The target is an HTH HARE-type domain-containing protein from Bacteroidia.

Target sequence: MNLKESILLILSNKKAKRDGLHVKHIARHIHNLNNNLFSDANENGFDILKRKVNRILANDAKKKRKNMFVKVLNPKTNKFRKGYYKLRPTRLATTKTAN

Starting nanobody, numbered sequentially along the chain: QVQLVESGGGLVQAGGSLRLSCAASGRTSDIYGLGWFRQAQGKEREFVATIMLISGSTYYTNSVKGRFTISRDDATNTVYLQMNSLKPEDTAIYYCAADGNVTLTRRGVRVNPDYWGQGTQVTVSS

This is the structural model for those sequences.
Amino acid sequence: MNLKESILLILSNKKAKRDGLHVKHIARHIHNLNNNLFSDANENGFDILKRKVNRILANDAKKKRKNMFVKVLNPKTNKFRKGYYKLRPTRLATTKTAN
Amino acid sequence: QVQLVESGGGLVQAGGSLRLSCAASGRTSDIYGLGWFRQAQGKEREFVATIMLISGSTYYTNSVKGRFTISRDDATNTVYLQMNSLKPEDTAIYYCAADGNVTLTRRGVRVNPDYWGQGTQVTVSS
């Protein structure tokens, strides 16, 4: 299972679909799946993983079409929540707000 | 919220083929995977195949690999199960299912569907 697919599956959790997750929590989940009590941690493997996860999310989210991930909007500030991502809605009815 | 409607079941001889369809309607923005489970008479319902709608990734139970193919129509939220080289042990009610919750664990992907169709009977005669 590649890293992008792992991110997809983690963000497919019900709470994550609704609220999104911060990059650090996505990376922590993947890190915990790949490391057990006996894993070698001589390098700062979590920070390397987090940077890879962030790069995947950011690069996908800036695509104009066929992106899987989107940034999460804070409705109170009308700004994107720093570091938060969720799955793009499966979009049968959400192609654009047609106002 | 989500309605799932299966079609394409029927009676077929061993070695034959069938194609099942599942159409999803309603609040489909919460559906990230569609798939198939089956239940033979007197047995527990078992996973057959699933497709993750965003990525197109597919997963199969071992007994159907190489014989069954799950696919989707991007335009209509419809998923198909092409069943080739059918065997009598494939006889079952086939249910379309939509995952409401997906959990990634060290042992793999756990799919806990929230939505089920009515089922369509597939009977494979020898």

All structures and binding effects described here are computed, and none has been measured.

The first variant combines Ser29Asp and Tyr32Leu in the binder's CDR1 and is predicted to be very harmful. In the starting design, Ser29 grazes the target's Thr90, while Tyr32 rests against target Lys17 and Leu87. The variant has no reliable docked arrangement, so its contacts cannot be read, and either substitution could be responsible.

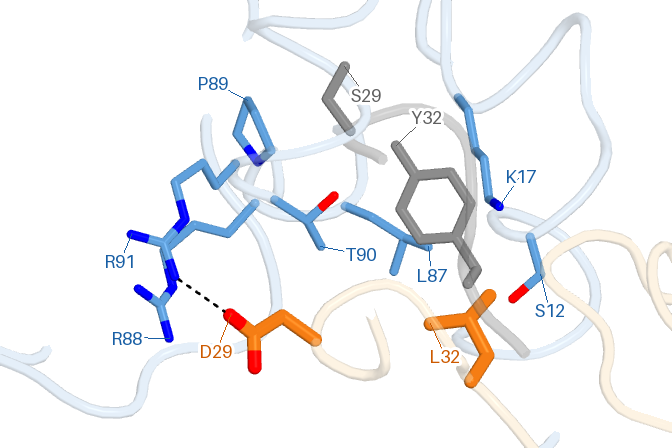
Tyr32Leu and Ser29Asp near target Lys17, Leu87 and Thr90, with old side chains in gray, new ones in orange and target residues in blue. Dashes in these pictures mark polar contacts in a single prediction; the description keeps to bonds found in a majority of the models.

Asp30Pro in CDR1, Leu53Ile in CDR2 and Arg106Asn in CDR3 are together predicted to be strongly harmful, again leaving the placement uncertain. In the incumbent, the best design so far, Asp30's backbone hydrogen-bonds to target Lys17, and Leu53 brushes target Thr90. Arg106 lies against target Leu33 and bonds to the backbone at target Asn32 and Asn35. Proline may constrain CDR1, and asparagine may lack arginine's reach.

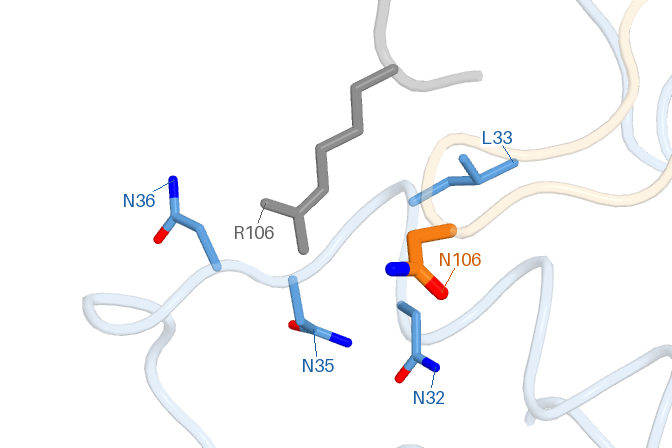
Arg106Asn near target Asn32, Leu33, Asn35 and Asn36, with the variant laid onto the incumbent's pose.

On its own, Ser29Thr is predicted to be very harmful, with no dependable binding geometry. Serine's faint contact with target Thr90 does not explain this. Threonine's branched side chain may disturb the shape of CDR1.

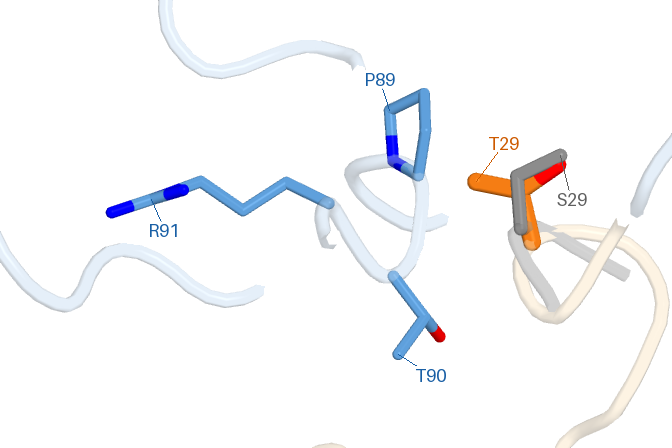
Ser29Thr near target Pro89, Thr90 and Arg91, with the variant laid onto the incumbent's pose.

Ile31Ser, also in CDR1, is predicted to be helpful and gives a new incumbent. Isoleucine's backbone hydrogen bond to target Thr90 gives way to light serine contacts with Thr90 and Leu92. Meanwhile, the binder's Val2 and Leu34 gain packing against target Leu92. A smaller side chain may let this target loop settle among the binder's hydrophobic residues.

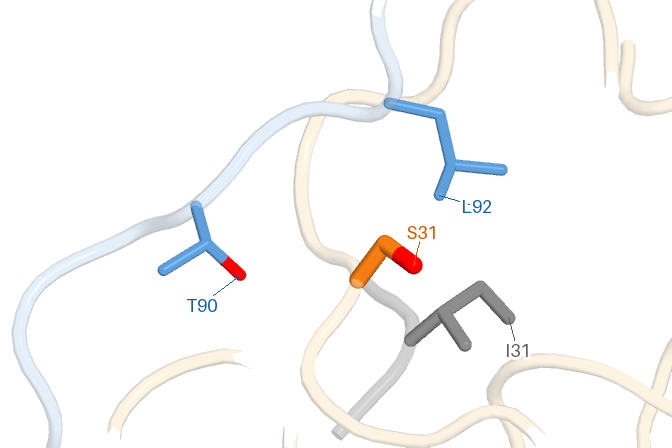
Ile31Ser beside target Thr90 and Leu92.

Adding Tyr32Asn in CDR1, with Asn101Asp and Arg107Asn in CDR3, is predicted to be helpful, and all three are carried forward. Where tyrosine offered packing, the binder's Asn32 hydrogen-bonds to target Lys17 and the backbone of target Ser12. Asp101 keeps a backbone bond with target Lys14 but loses a hydrogen bond to target Asn13. Position 107 makes no lasting contact either way. The binder also gains an Asp30 salt bridge to target Lys17 and packing by Met52 and Ile54 on target Leu8. Polar and acidic groups plausibly suit this lysine-bearing patch, though no one substitution can be credited.

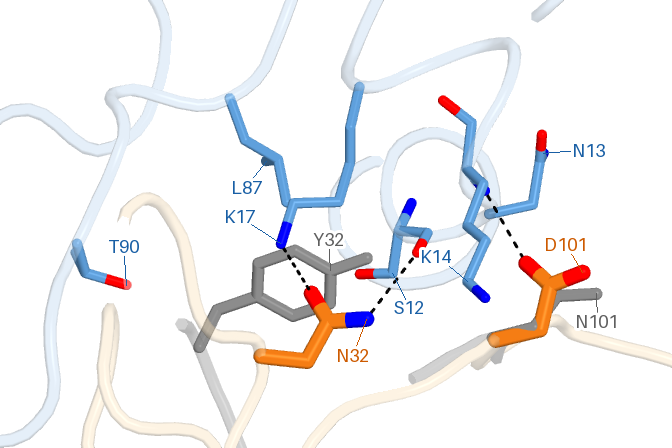
Tyr32Asn and Asn101Asp among target Ser12, Asn13, Lys14 and Lys17.

The CDR3 pair Thr103Lys and Val111Phe is predicted to be helpful and joins the incumbent. Position 103 trades glancing contacts with target Leu9 and His29 for one with Asn13, and position 111 has no steady target contact before or after. Any benefit seems indirect: the binder's Tyr59 gains a hydrogen bond to target Glu5, and Asp101 gains one to target Asn13. However, the Asp30 salt bridge, the bond to target Ser12 and Met52's packing all disappear.

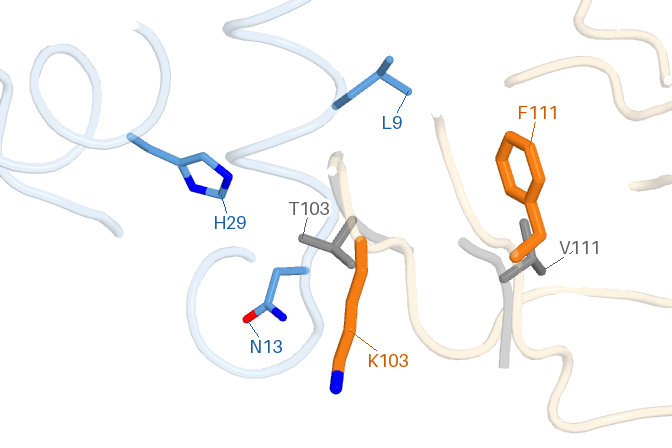
Thr103Lys and Val111Phe with target Leu9, Asn13 and His29.

Ser29Phe with the CDR2 substitution Met52Leu is predicted to be very harmful. Phenylalanine only skims target residues 90 to 92. Leu52 packs against target Leu8, whereas methionine grazed Ser12, but the binder's Val2 loses target Leu92. These modest shifts do not account for so large a setback.

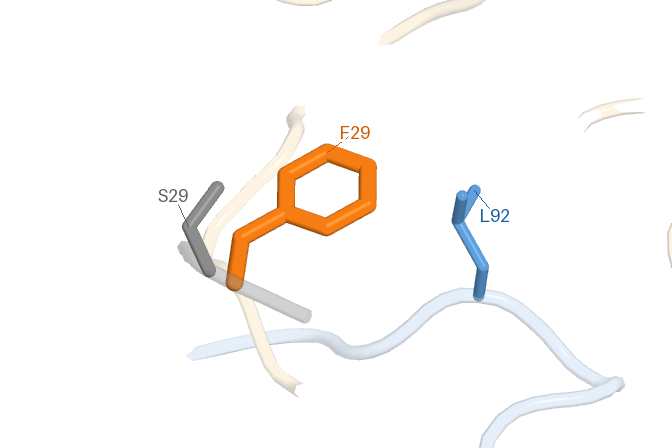
Ser29Phe beside target Leu92.

For Ile54Phe in CDR2, the prediction is harmful. Isoleucine fits against target Met68, Leu87, Arg88 and Thr90, while phenylalanine keeps only Met68 and Arg88. A flat ring probably fits this surface less well than a branched chain, and regaining CDR1's bonds to target Lys17 and Ser12 does not compensate.

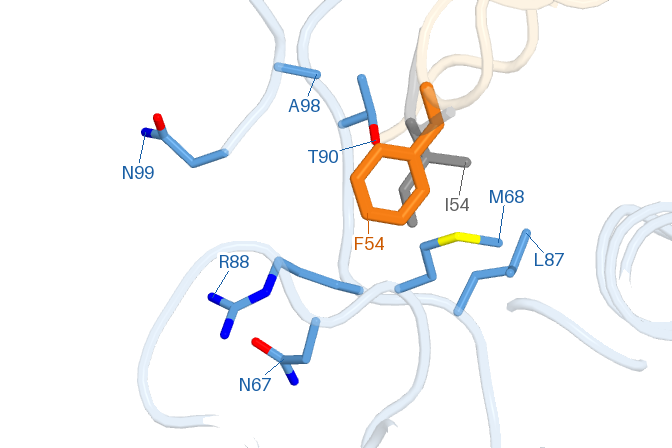
Ile54Phe near target Met68, Leu87, Arg88 and Thr90.

Combining Ser29Phe, Met52Leu and Leu53Val is predicted to be harmful, though less so than the first two without Leu53Val. Phe29 now packs and pairs backbones with target Leu92, Leu52 meets target Leu8, and the binder's backbone gains bonds to target Thr94 and Thr95. However, Val53 shifts from target Leu92 to Thr90, Val2 loses Leu92, and the binder's Asn32 leaves target Lys17 for Ser12. The new contacts apparently do not repay those lost.

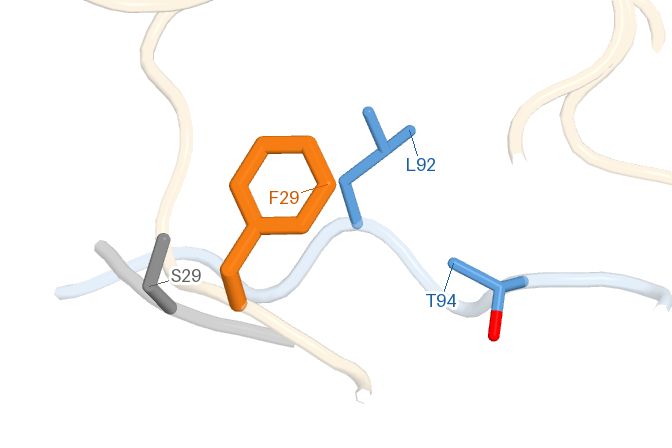
Ser29Phe near target Leu92 and Thr94.

Leu53Val with Val109Ile in CDR3 is predicted to be strongly harmful. Ile109 covers target Leu9 as valine did. The shorter Val53 gives up target Leu92 and only brushes Thr90, and the binder's Asn32 again exchanges target Lys17 for Ser12. Added CDR2 packing on target Leu8 does not rescue the variant.

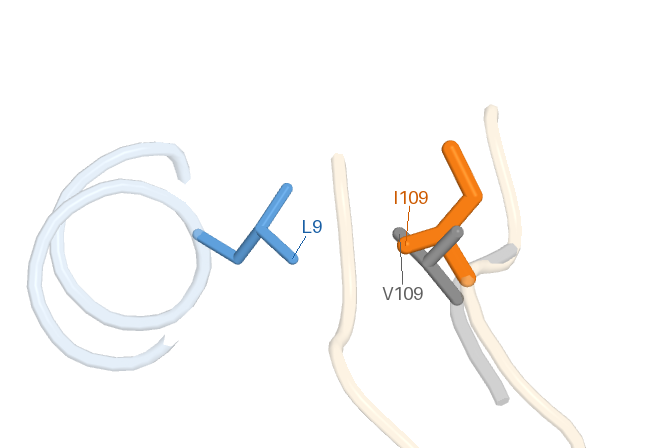
Val109Ile beside target Leu9.

A variant carrying Leu53Tyr and the CDR3 substitutions Asp99Glu and Leu104Asp is predicted to be very harmful, and no trustworthy complex emerges. In the incumbent, Leu53 packs against target Leu92 and Asp99 grazes it. Leu104 nestles among target Met1, Ser6, Leu9, Ile10 and Leu33. Burying a charge in that largely hydrophobic pocket is a likely cause, although the other substitutions may contribute.

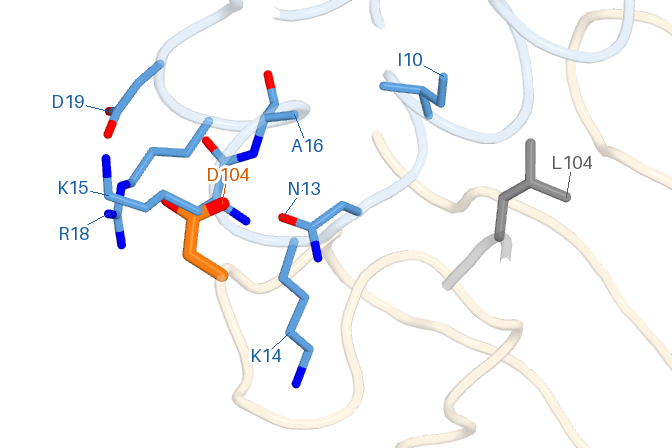
Leu104Asp near target Ile10, Asn13 and Lys14, with the variant laid onto the incumbent's pose.

Alone, Val109Ile is predicted to be harmless but no improvement, so the incumbent stays. Isoleucine keeps target Leu9 and also reaches Met1, while CDR1 gains bonds to target Lys17 and Thr90. This tolerance points to Leu53Val as the source of harm in their earlier pairing.

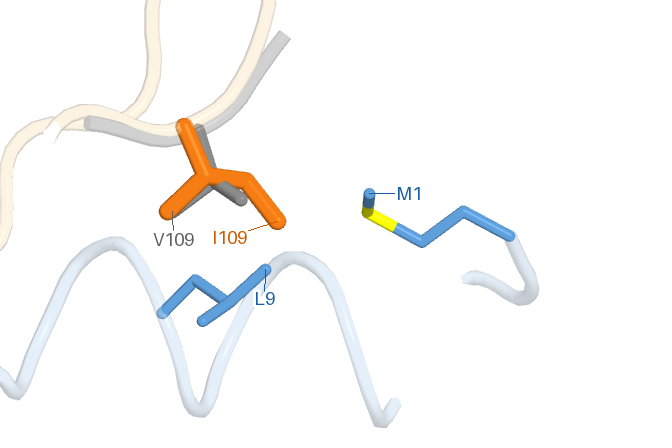
Val109Ile beside target Met1 and Leu9.

Met52Leu and Leu53Val together are predicted to be very harmful. Leu52 again gains target Leu8, and Val53 again loses target Leu92. The binder's Asn32 lets go of target Lys17, and Leu104 of target Ile10. Every Val53 variant loses the Asn32 contact with Lys17, suggesting that the binder's Leu53 helps position CDR1.

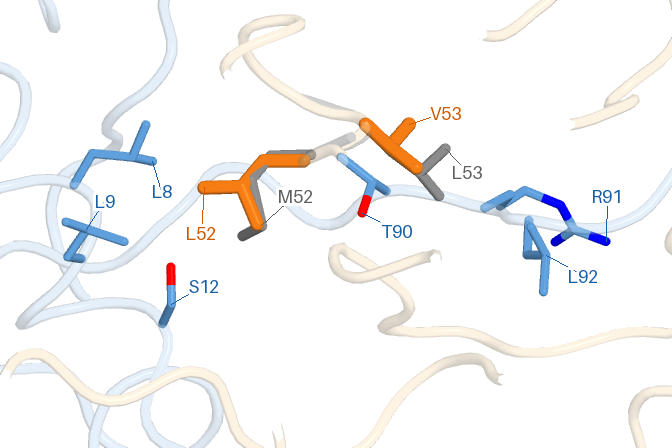
Leu53Val and Met52Leu near target Leu8, Ser12, Thr90 and Leu92.

With Arg27Leu in CDR1 and Val102Ser in CDR3, the prediction is strongly harmful, and the binder finds no convincing placement. Arg27 has no persistent target contact in the incumbent, whereas Val102 sits against target Ser12. Losing that nonpolar packing may matter, but the two effects cannot be separated.

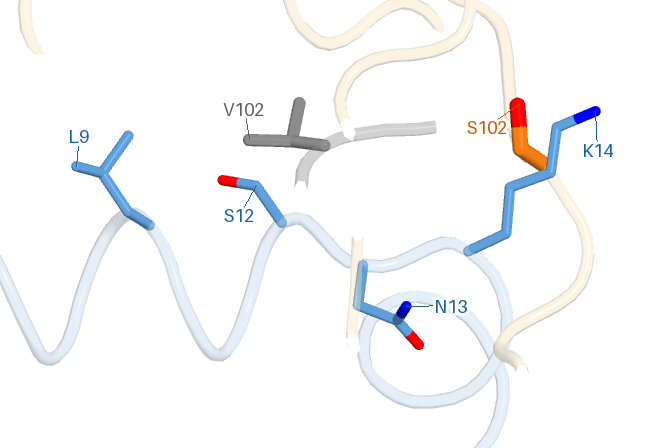
Val102Ser near target Leu9, Ser12 and Asn13, with the variant laid onto the incumbent's pose.

Arg27His with Ser31Gly is predicted to be harmless, without displacing the incumbent. Histidine picks up faint contacts with target Arg91, Ala93 and Thr94. Glycine preserves the backbone hydrogen bonds to target Thr90 that Ser31 has by now acquired, suggesting that serine's hydroxyl is dispensable.

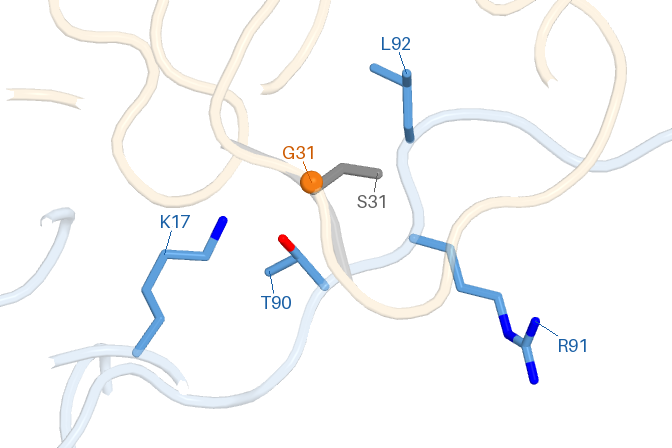
Ser31Gly near target Lys17, Thr90 and Leu92.

Pairing Ser29Phe with Ser31Ile, which restores the original isoleucine, is predicted to be harmful. Phe29 turns serine's light touch on target Arg91 into packing. Ile31 keeps the backbone bonds to target Thr90 and adds contact with Leu92, but the binder's Val2 loses Leu92, as in every Phe29 variant. Bulk in CDR1 may crowd out that framework contact.

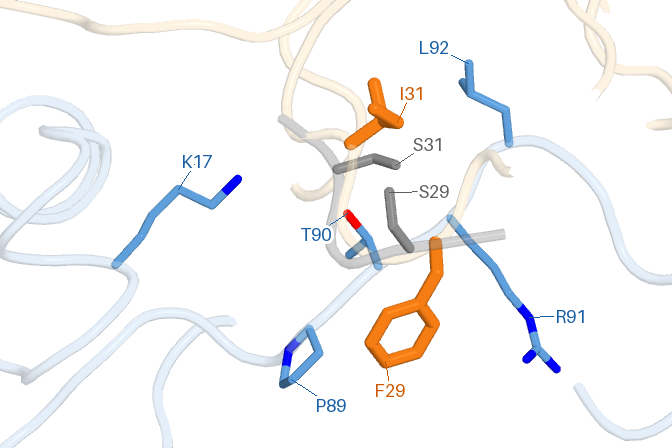
Ser31Ile and Ser29Phe near target Thr90, Arg91 and Leu92.

The best design overall carries Ile31Ser, Tyr32Asn, Asn101Asp, Thr103Lys, Arg107Asn and Val111Phe. It is predicted to be far better than the start, with a confidently modelled interface.

Final sequence: QVQLVESGGGLVQAGGSLRLSCAASGRTSDSNGLGWFRQAQGKEREFVATIMLISGSTYYTNSVKGRFTISRDDATNTVYLQMNSLKPEDTAIYYCAADGDVKLTRNGVRFNPDYWGQGTQVTVSS

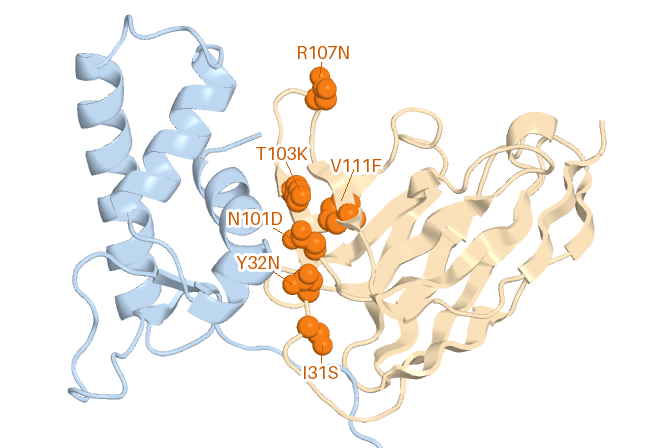
The final complex, with the target in pale blue, the binder in pale orange and side chains that differ from the start as orange spheres.

Against this target, the predictions favor hydrophobic side chains in two regions. On the target's helices, the binder's Leu104 fills the pocket around Leu9, Ile10 and Leu33, supported by Val102, Arg106 and either valine or isoleucine at 109. Along the target's Leu87 to Leu92 stretch, the binder's Ile54 covers Leu87, Arg88 and Thr90, while its Val2, Leu34, Leu53 and Asn77 surround Leu92. A small residue at binder position 31 appears to leave room for this while its backbone bonds to target Thr90.

Polar partners complete the modelled interface: the binder's Asn32 meets target Lys17, Asp101 and Asp114 meet target Asn13 and Lys14, and Tyr59 meets target Glu5. The predictions argue against replacing the binder's Ser29, shortening Leu53 or putting phenylalanine at 54. Less certainly, since these were tried only in combination, they also disfavor leucine at 52, serine at 102, asparagine at 106 and a charge at 104.